A site built largely from loops and exposed greasy side chains poses a particular chemical problem. A binder must cover those side chains closely enough to displace water, while leaving hydrogen-bonding partners for any polar groups it buries. Here the site belonged to an SRPBCC domain-containing protein from Desulfovibrio, and the binder was a helical miniprotein of 88 residues.

Target sequence: MSGLFSHIMERTITVEATPWTLWKVLTEFSGYGSWNALYPEAEGAPRVGADIDAFVRLVSDKPMRTTLRVLAAEHSKELVWMARYALPGFLDMTHCFIIAPVDRYGSRFTHGIRVSGILTPLYAKALRNVAEPNLERMTQSLKARAEARR

Starting binder: NSDEKLDKLEIKLSKLLNEGNQEGQDYLQKEFGDEVAKSVVDDVMKTATTAVDVADKLIEFVDKRFPDANKYKKEFLDILEAFKKVNQ

Folding the sequences together gives this model.
């Protein structure tokens, strides 16, 4: 039953920008409204234990206000945050971002969302039809924005 | 159509679970507690094999655990019942 209560979406791309540049685009939350289809608004700090006040297009294209708790933040390497909806174990969303250098001027960017909990099956269609395309849009827009800055 | 009905139900469920509905969240936290929530989660994860199974088990749990009516219980149950109809 591992697939019934867990939905994982992941993207890996090569970006022609340094890990530092990627980190800046990723953590400049005030700029999300100009490029980020998955998180149209966000405010906070990329610091472990901080709460980011955000909006997310996870199960509907109408954004849902969401508090993201930062679980990991290693500059230019790793960012992880999570949201918990309803009660513990009901509906959790975790977004992990991994940045690694590829060569002198490039990076490999991997990020993924895991949605888990007993309410996950009720959202299976929305995760495929809303979250997945918005994650893809976020991935491509992050690449474009980072490469424009180099 | 049934795709549009499901989309609307998922929006209603998300709105019900939205942290902006503080009265509903306060009620759930007070009535469930961590140990009751864990028990429900464990039971559903052990026994449910489909999304309709999950809806059935949540309906049964909510009816048994919260015998008194209130607007959040009624709305949650209505969403789960409608979800079953769309997926059956």
């Amino acid at each position: 039953m591992s697939g019934l209560f867990s939905h994982i979406m992941e993207r890996t791309i090569t970006v022609e920008a340094t890990p530092w540049t990627l980190w800046k685009v990723l953590t400049e939350f005030s700029g999300y409204g100009s490029w980020n289809a998955l998180y149209p608004e966000a405010e906070g700090a990329p610091r472990v234990g901080a709460d980011i006040d955000a909006f997310v297009r996870l199960v509907s294209d109408k954004p849902m206000r969401t508090t993201l708790r930062v679980l990991a933040a290693e500059h230019s390497k790793e960012l992880v945050w999570m949201a918990r909806y309803a009660l513990p174990g009901f509906l959790d969303m975790t977004h992990c971002f991994i940045i690694a250098p590829v060569d002198r001027y490039g990076s490999r960017f991997t990020h993924g969302i895991r949605v888990s909990g007993i309410l996950t099956p009720l959202y299976a269609k929305a995760l495929r039809n809303v979250a997945e395309p918005n994650l893809e849009r976020m991935t491509q827009s992050l690449k474009a924005r980072a490469e424009a800055r180099r | 159509n049934s795709d549009e009905k499901l989309d609307k139900l998922e929006i209603k469920l998300s709105k019900l679970l939205n942290e902006g509905n503080q009265e509903g969240q306060d009620y759930l936290q007070k009535e469930f507690g961590d140990e009751v929530a864990k028990s429900v989660v464990d039971d559903v994860m052990k026994t449910a094999t489909t999304a309709v199974d999950v809806a059935d088990k949540l309906i049964e749990f909510v009816d048994k655990r919260f015998p008194d009516a209130n607007k959040y219980k009624k709305e949650f149950l209505d969403i789960l019942e409608a979800f079953k109809k769309v997926n059956q």

All structures and binding outcomes here came from computation, not experiment.

At the outset, the binder's first helix lay along a helical stretch of the target that included Leu122, Tyr123 and Lys125. Its third helix covered the target's loop residues Phe5, Leu87, Phe90 and Ile118. Each new design carried mutations in the binder and was compared with the working design, the best found up to that point.

## Design 1: Asn18 to Glu, Leu80 to Gly

Asn18, in the binder's first helix, grazed the target's Met64 and Arg65, while Leu80, in the fifth, brushed the target's Leu122. With Glu and Gly in their places, predicted binding was sharply reduced. The binder could no longer be placed reliably. Glycine may have loosened the helix and left a cavity, but the new charge could also have contributed.

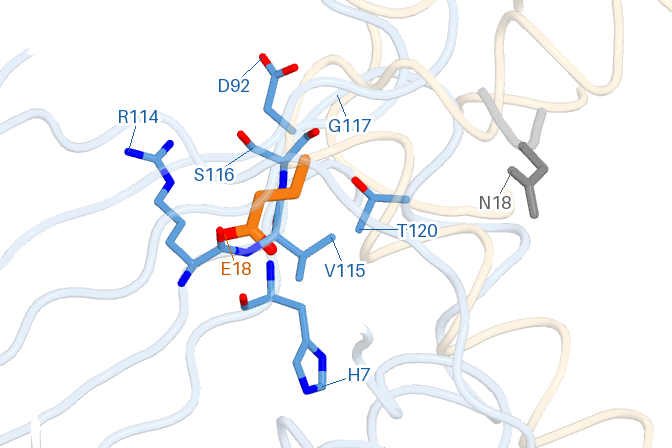
Asn18 to Glu, overlaid on the earlier pose, with the old side chain gray, the new one orange and target residues including Asp92, Arg114 and Ser116 blue. Dashes in these pictures mark polar contacts in a single prediction; some don't hold up in repeat predictions, and the text doesn't count them.

## Design 2: Ala37 to Tyr

Ala37, in the third helix, rested against the target's Leu87. Tyr here was predicted to be strongly deleterious. No trustworthy complex emerged, and a plausible explanation was that a large ring could not fit where a methyl group had met the loop.

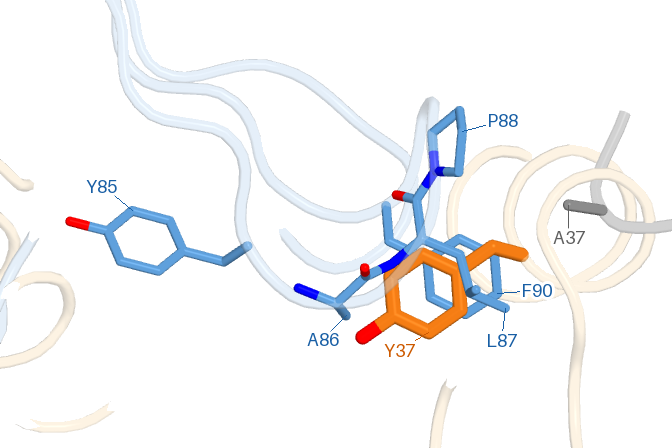
Ala37 to Tyr, overlaid on the earlier pose beside target Tyr85, Leu87, Pro88 and Phe90.

## Design 3: Ala51 to Leu

In the fourth helix, Ala51 touched the target's Pro121. When it became Leu, the modelled interface deteriorated. The binder's position was left uncertain. Leucine's branched shape may have been awkward beside the proline, though there were no dependable contacts to confirm this.

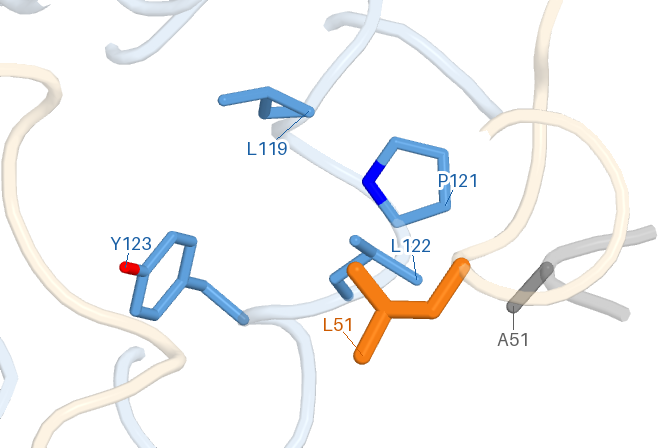
Ala51 to Leu, overlaid on the earlier pose near target Leu119, Pro121, Leu122 and Tyr123.

## Design 4: Thr50 to Trp

Thr50 sat in a binder loop, just within reach of the target's Leu4. Replacing it with Trp reduced predicted binding. The model did not settle on an arrangement. A threonine just ahead of a helix can help cap it, so the cost may have lain within the binder.

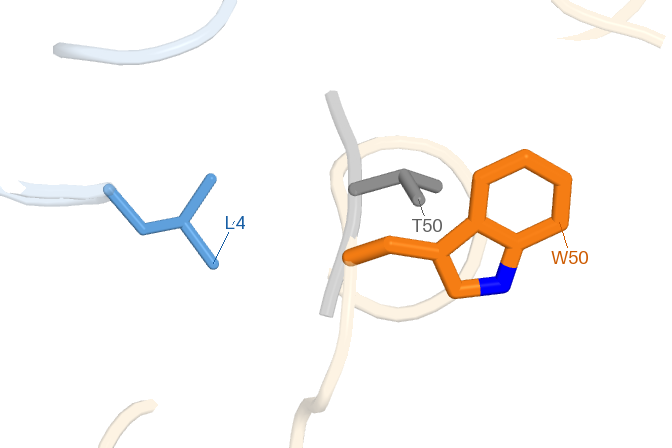
Thr50 to Trp, shown with target Leu4.

## Design 5: Ser14 to Ala

Ser14, in the first helix, hydrogen-bonded to the target's Tyr123, with both its hydroxyl and the backbone taking part. The mutation to Ala was predicted to be beneficial, and this became the working design.

The backbone hydrogen bond survived, and the binder's Glu10 gained contact with the target's Ala126, including a hydrogen bond to its backbone. Alanine favors helices and is cheaper to bury than serine, so the hydroxyl may have cost more than it earned.

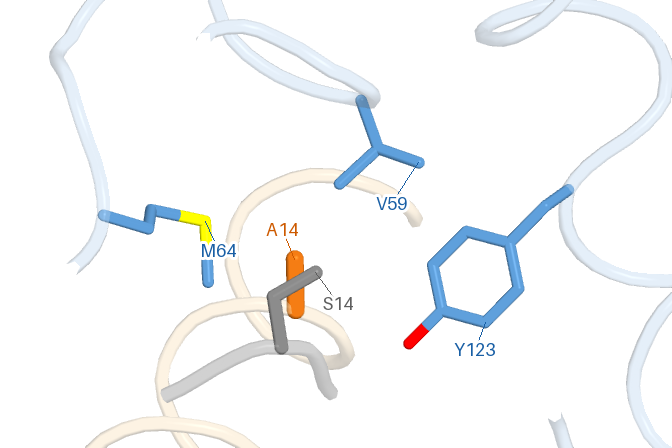
Ser14 to Ala, shown with target Val59, Met64 and Tyr123.

## Design 6: Asn18 to Phe

In the working design, the binder's Asn18 lay against the target's Met64. With Phe at this position, predicted binding was reduced.

The ring actually reached further, meeting the target's Val59, Met64, Tyr85 and Leu91, but the binder's Glu10 lost its close fit against the target's Ala126. Accommodating the ring may have nudged the helix, so a gain in one place was paid for in another.

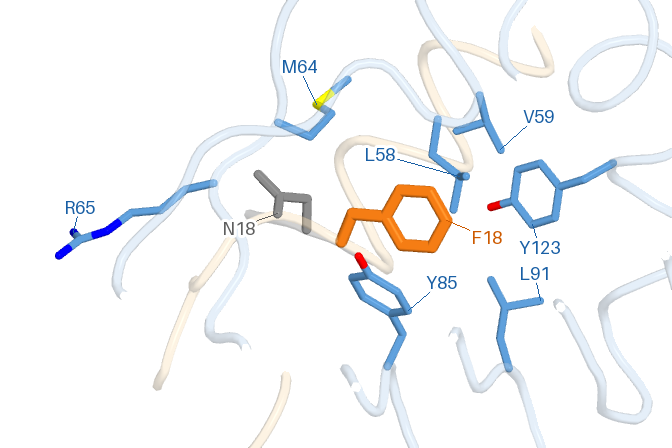
Asn18 to Phe, shown with target Val59, Met64, Tyr85 and Leu91.

## Design 7: Met45 to Glu, Phe83 to Met

Met45, in the third helix, covered the target's Phe5, Gly117 and Ile118, and Phe83, in the fifth, leaned on the target's Leu122. With Glu45 and Met83 together, the modelled interface deteriorated.

Glu45 kept Phe5 and Ile118 but lost Gly117. Met83 reached both Leu122 and Tyr123, and the binder's Val54 picked up the target's Pro121. A carboxylate against a greasy patch was a likely liability, although losing the aromatic ring could also have mattered.

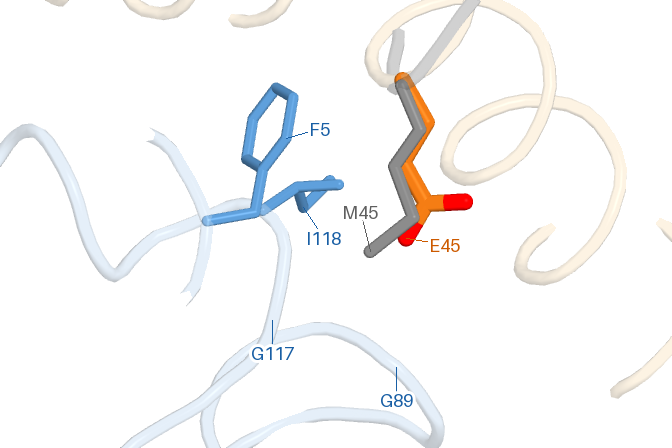
Met45 to Glu, shown with target Phe5, Gly89, Gly117 and Ile118.

## Design 8: Leu28 to Ala

Leu28, in the second helix, nestled against the target's Leu87. Shortening it to Ala was predicted to be deleterious.

Alanine only skimmed Leu87, the binder moved on the target, and its Glu10 no longer rested against the target's Ala126. The larger hydrocarbon side chain had probably helped hold the binder in register.

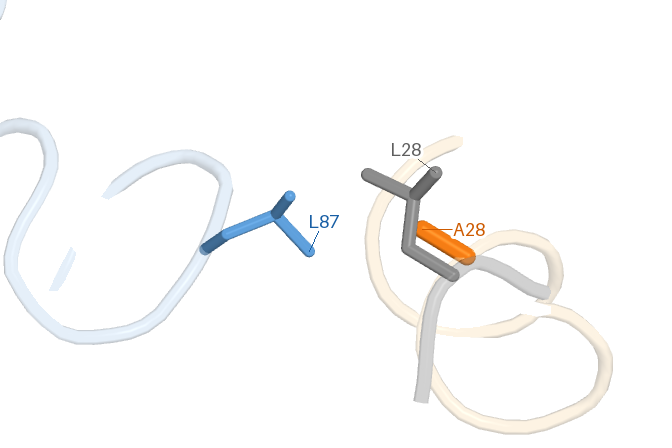
Leu28 to Ala, shown with target Leu87.

## Design 9: Val41 to Thr

Val41, in the third helix, fitted among the target's Gly89, Phe90 and Ile118. Exchanging it for Thr greatly reduced predicted binding. No reliable placement remained. Because threonine has nearly the shape of valine, the likely trouble was a hydroxyl buried in nonpolar surroundings.

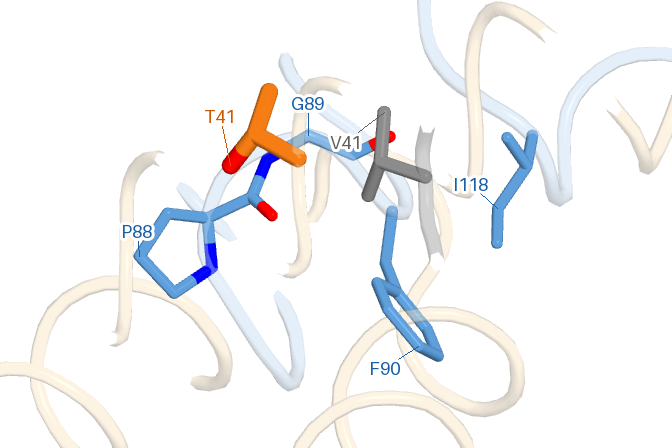
Val41 to Thr, overlaid on the earlier pose with target Pro88, Gly89, Phe90 and Ile118.

## Design 10: Val41 to Leu

The same valine, between the target's Gly89, Phe90 and Ile118, was next changed to Leu. The modelled interface deteriorated severely. Again the complex was poorly defined. Leucine is nonpolar but longer and differently branched, so the two results suggested that this niche selected for shape as well as greasiness.

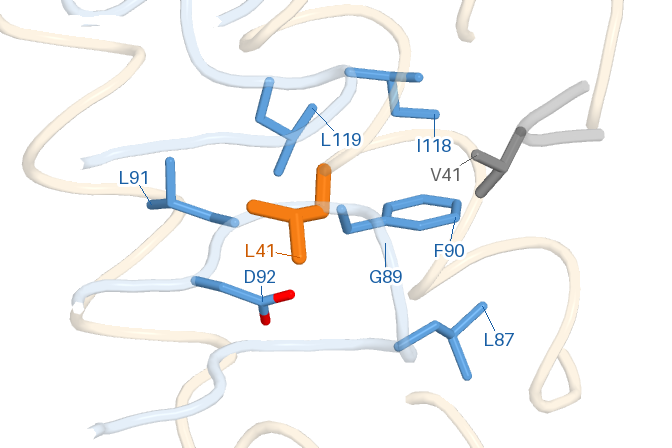
Val41 to Leu, overlaid on the earlier pose with target Gly89, Phe90, Leu91 and Ile118.

## Design 11: Asp7 to Tyr, Ala51 to Lys

Asp7, in the first helix, formed a salt bridge with the target's Lys125, and Ala51 touched the target's Pro121. Tyr7 and Lys51 together greatly improved predicted binding, and both were carried into the working design.

Tyr7 spread across the target's Lys125, Ala126, Asn129 and Val130, whereas Lys51 made only glancing contact with Leu4, Pro121, Leu122 and Ala124. The binder's Glu10 gained hydrogen bonds to the backbone of the target's Ala124 and Lys125, though it lost its snug contact with Ala126. A backbone hydrogen bond between the binder's Asp3 and the target's Lys125 also disappeared.

A broad ring plausibly offered more than an exposed salt bridge, and flexible lysine may have found room that leucine had not. Neither mutation was tested alone, so the credit belonged to the pair.

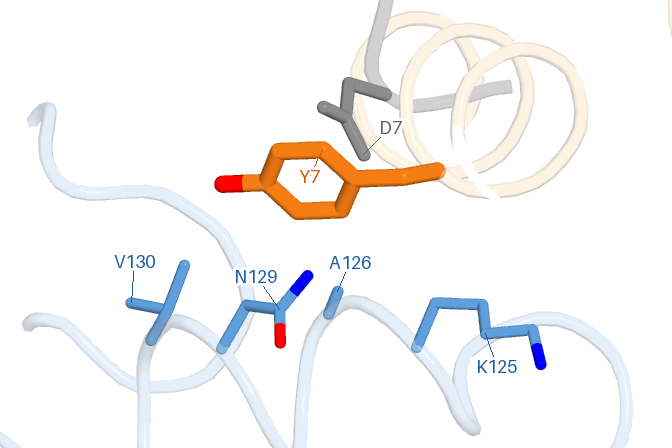
Asp7 to Tyr, shown with target Lys125, Ala126, Asn129 and Val130.

## Design 12: Leu58 to Phe

Leu58, in the fourth helix, lightly touched the target's Ile118, Leu119 and Leu122. Phe was predicted to be highly deleterious. The model lost any clear placement of the binder. Light contact evidently need not mean spare room, and the rigid ring may have crowded the interface or the binder's own core.

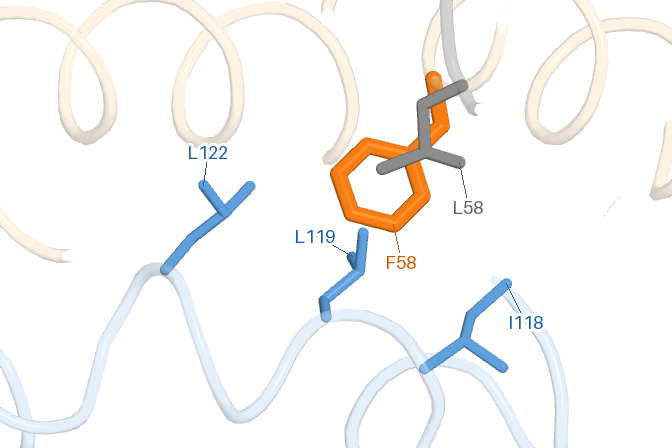
Leu58 to Phe, shown with target Ile118, Leu119 and Leu122.

## Design 13: Glu10 to Tyr, Val44 to Leu

The binder's Glu10 lay along target residues Leu122 through Lys125 and hydrogen-bonded to the backbone of Ala124, Lys125 and Ala126. Val44, in the third helix, met the target's Phe5 and Ile118. With Tyr10 and Leu44, predicted binding was drastically reduced.

No dependable structure was obtained. Tyrosine could hardly have reproduced the carboxylate's hydrogen bonding, and leucine may have fitted poorly, but their effects could not be separated.

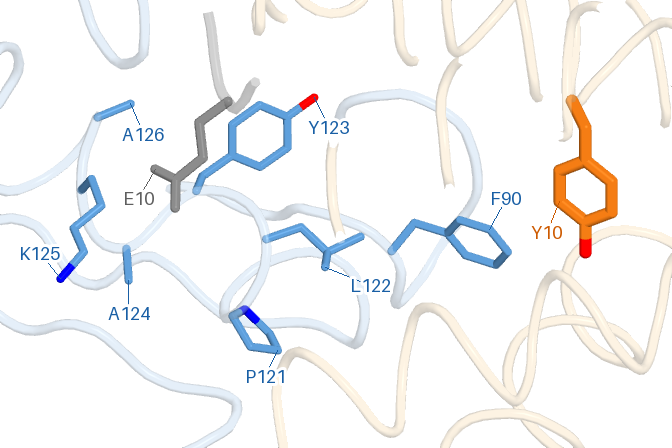
Glu10 to Tyr, overlaid on the earlier pose with target Leu122, Tyr123, Ala124, Lys125 and Ala126.

## Design 14: Val44 to Ser

This time Val44, the neighbor of the target's Phe5 and Ile118, was mutated alone, to Ser. The modelled interface deteriorated badly. The binder had no well-defined position, probably because small, polar serine could not replace valine's close cover of those hydrophobic residues.

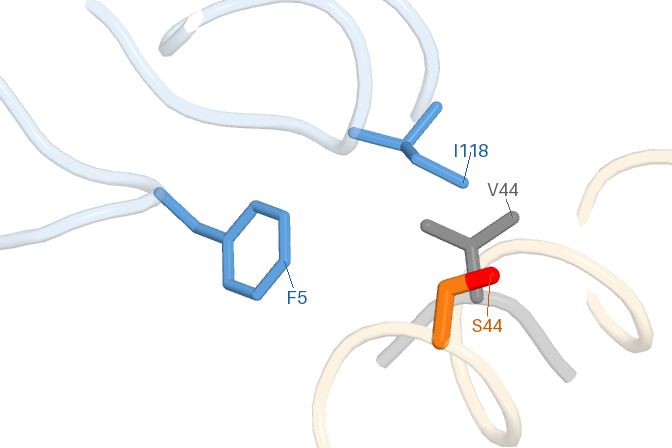
Val44 to Ser, shown with target Phe5 and Ile118.

## Design 15: Leu28 to Ile

By now the binder's Leu28 made only light contact with the target's Ala86 and Leu87. Ile left predicted binding essentially unchanged, and the working design kept Leu.

Isoleucine sat against Leu87, and the binder's Gln25 gained contact with the target's Ala86. Set beside the alanine result, this suggested that hydrophobic bulk mattered more here than exact branching.

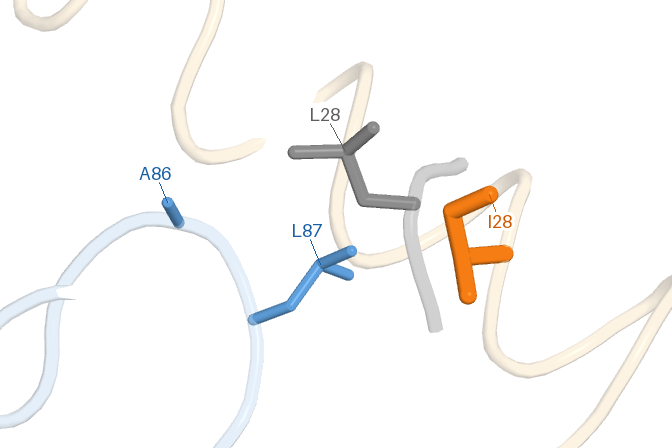
Leu28 to Ile, shown with target Ala86 and Leu87.

## Design 16: Gly20 to Leu

Gly20, in the first helix, had no consistent contact with the target. With Leu in its place, predicted binding was improved, and the mutation joined the working design.

Leucine also stayed clear of the target, so contacts did not explain the gain. Replacing a flexible glycine may have steadied the helix that carried so much of the interface.

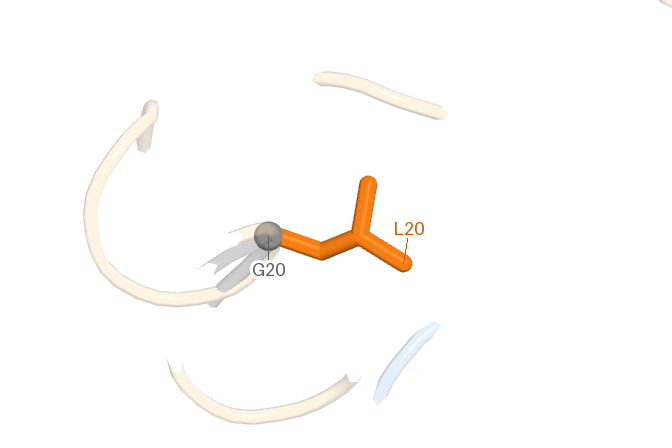
Gly20 to Leu, with no target residue near enough to be drawn.

## Design 17: Asn21 to Ala, Phe83 to Leu

Asn21, in the first helix, hydrogen-bonded to the backbone of the target's Arg65, while the binder's Phe83 still leaned on the target's Leu122. Combining Ala21 with Leu83 was predicted to be very deleterious.

The resulting complex was too uncertain to interpret. Alanine could not supply the side-chain hydrogen bond, and leucine offered less surface than the ring; either loss, or both, could have been responsible.

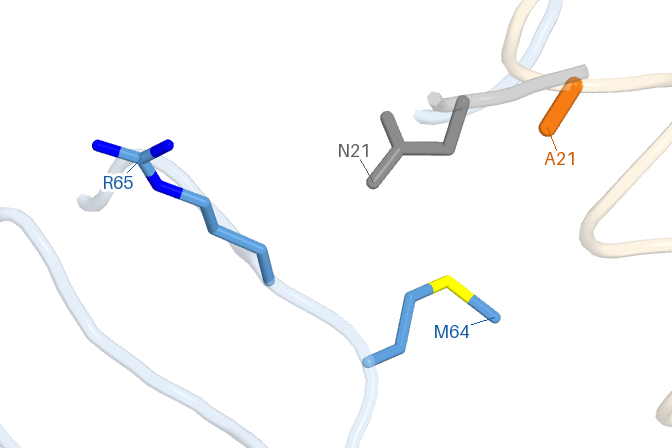
Asn21 to Ala, overlaid on the earlier pose with target Met64 and Arg65.

## The final design and the target's preferences

The best design overall was design 16, which combined Asp7 to Tyr, Ser14 to Ala, Gly20 to Leu and Ala51 to Lys. Its predicted binding was greatly improved over the start, and its interface was modelled with confidence.

Final binder: NSDEKLYKLEIKLAKLLNELNQEGQDYLQKEFGDEVAKSVVDDVMKTATTKVDVADKLIEFVDKRFPDANKYKKEFLDILEAFKKVNQ

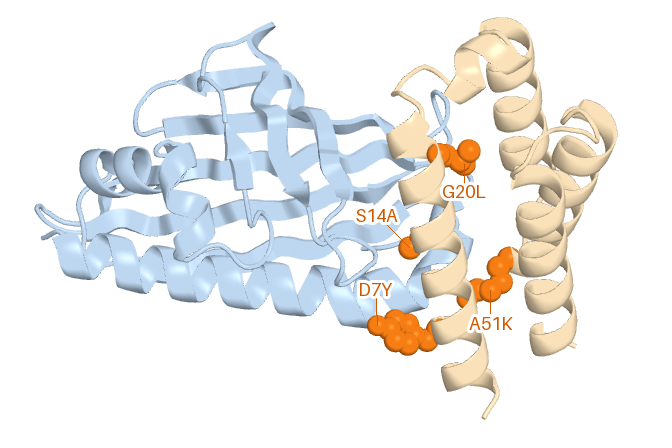
The final complex, with the target pale blue, the binder pale orange and side chains that differ from the start as orange spheres.

Along the binder's first helix, the predictions favored Tyr7 across the target's Lys125 to Val130, introduced together with Lys51, and a small Ala14 beside the target's Val59. Helix-friendly Leu20 was preferred to glycine. Glu10 and Asn21 hydrogen-bonded to the target's backbone and appeared worth keeping, although each was changed only as part of a pair.

Against the target's loops, the predictions favored a closely fitted nonpolar surface: small Ala37 and bulkier Leu or Ile at 28 beside the target's Leu87, and valines at 41 and 44 over the target's Phe90, Ile118 and Phe5. Leu58 was preferred to Phe, while the case for Met45 and Phe83 rested on paired mutations.

They disfavored polar side chains at binder positions 41 and 44, leucine at 41 or 51, and large rings at 18, 37, 50 and 58. In these models, the target rewarded a precise fit more reliably than added bulk.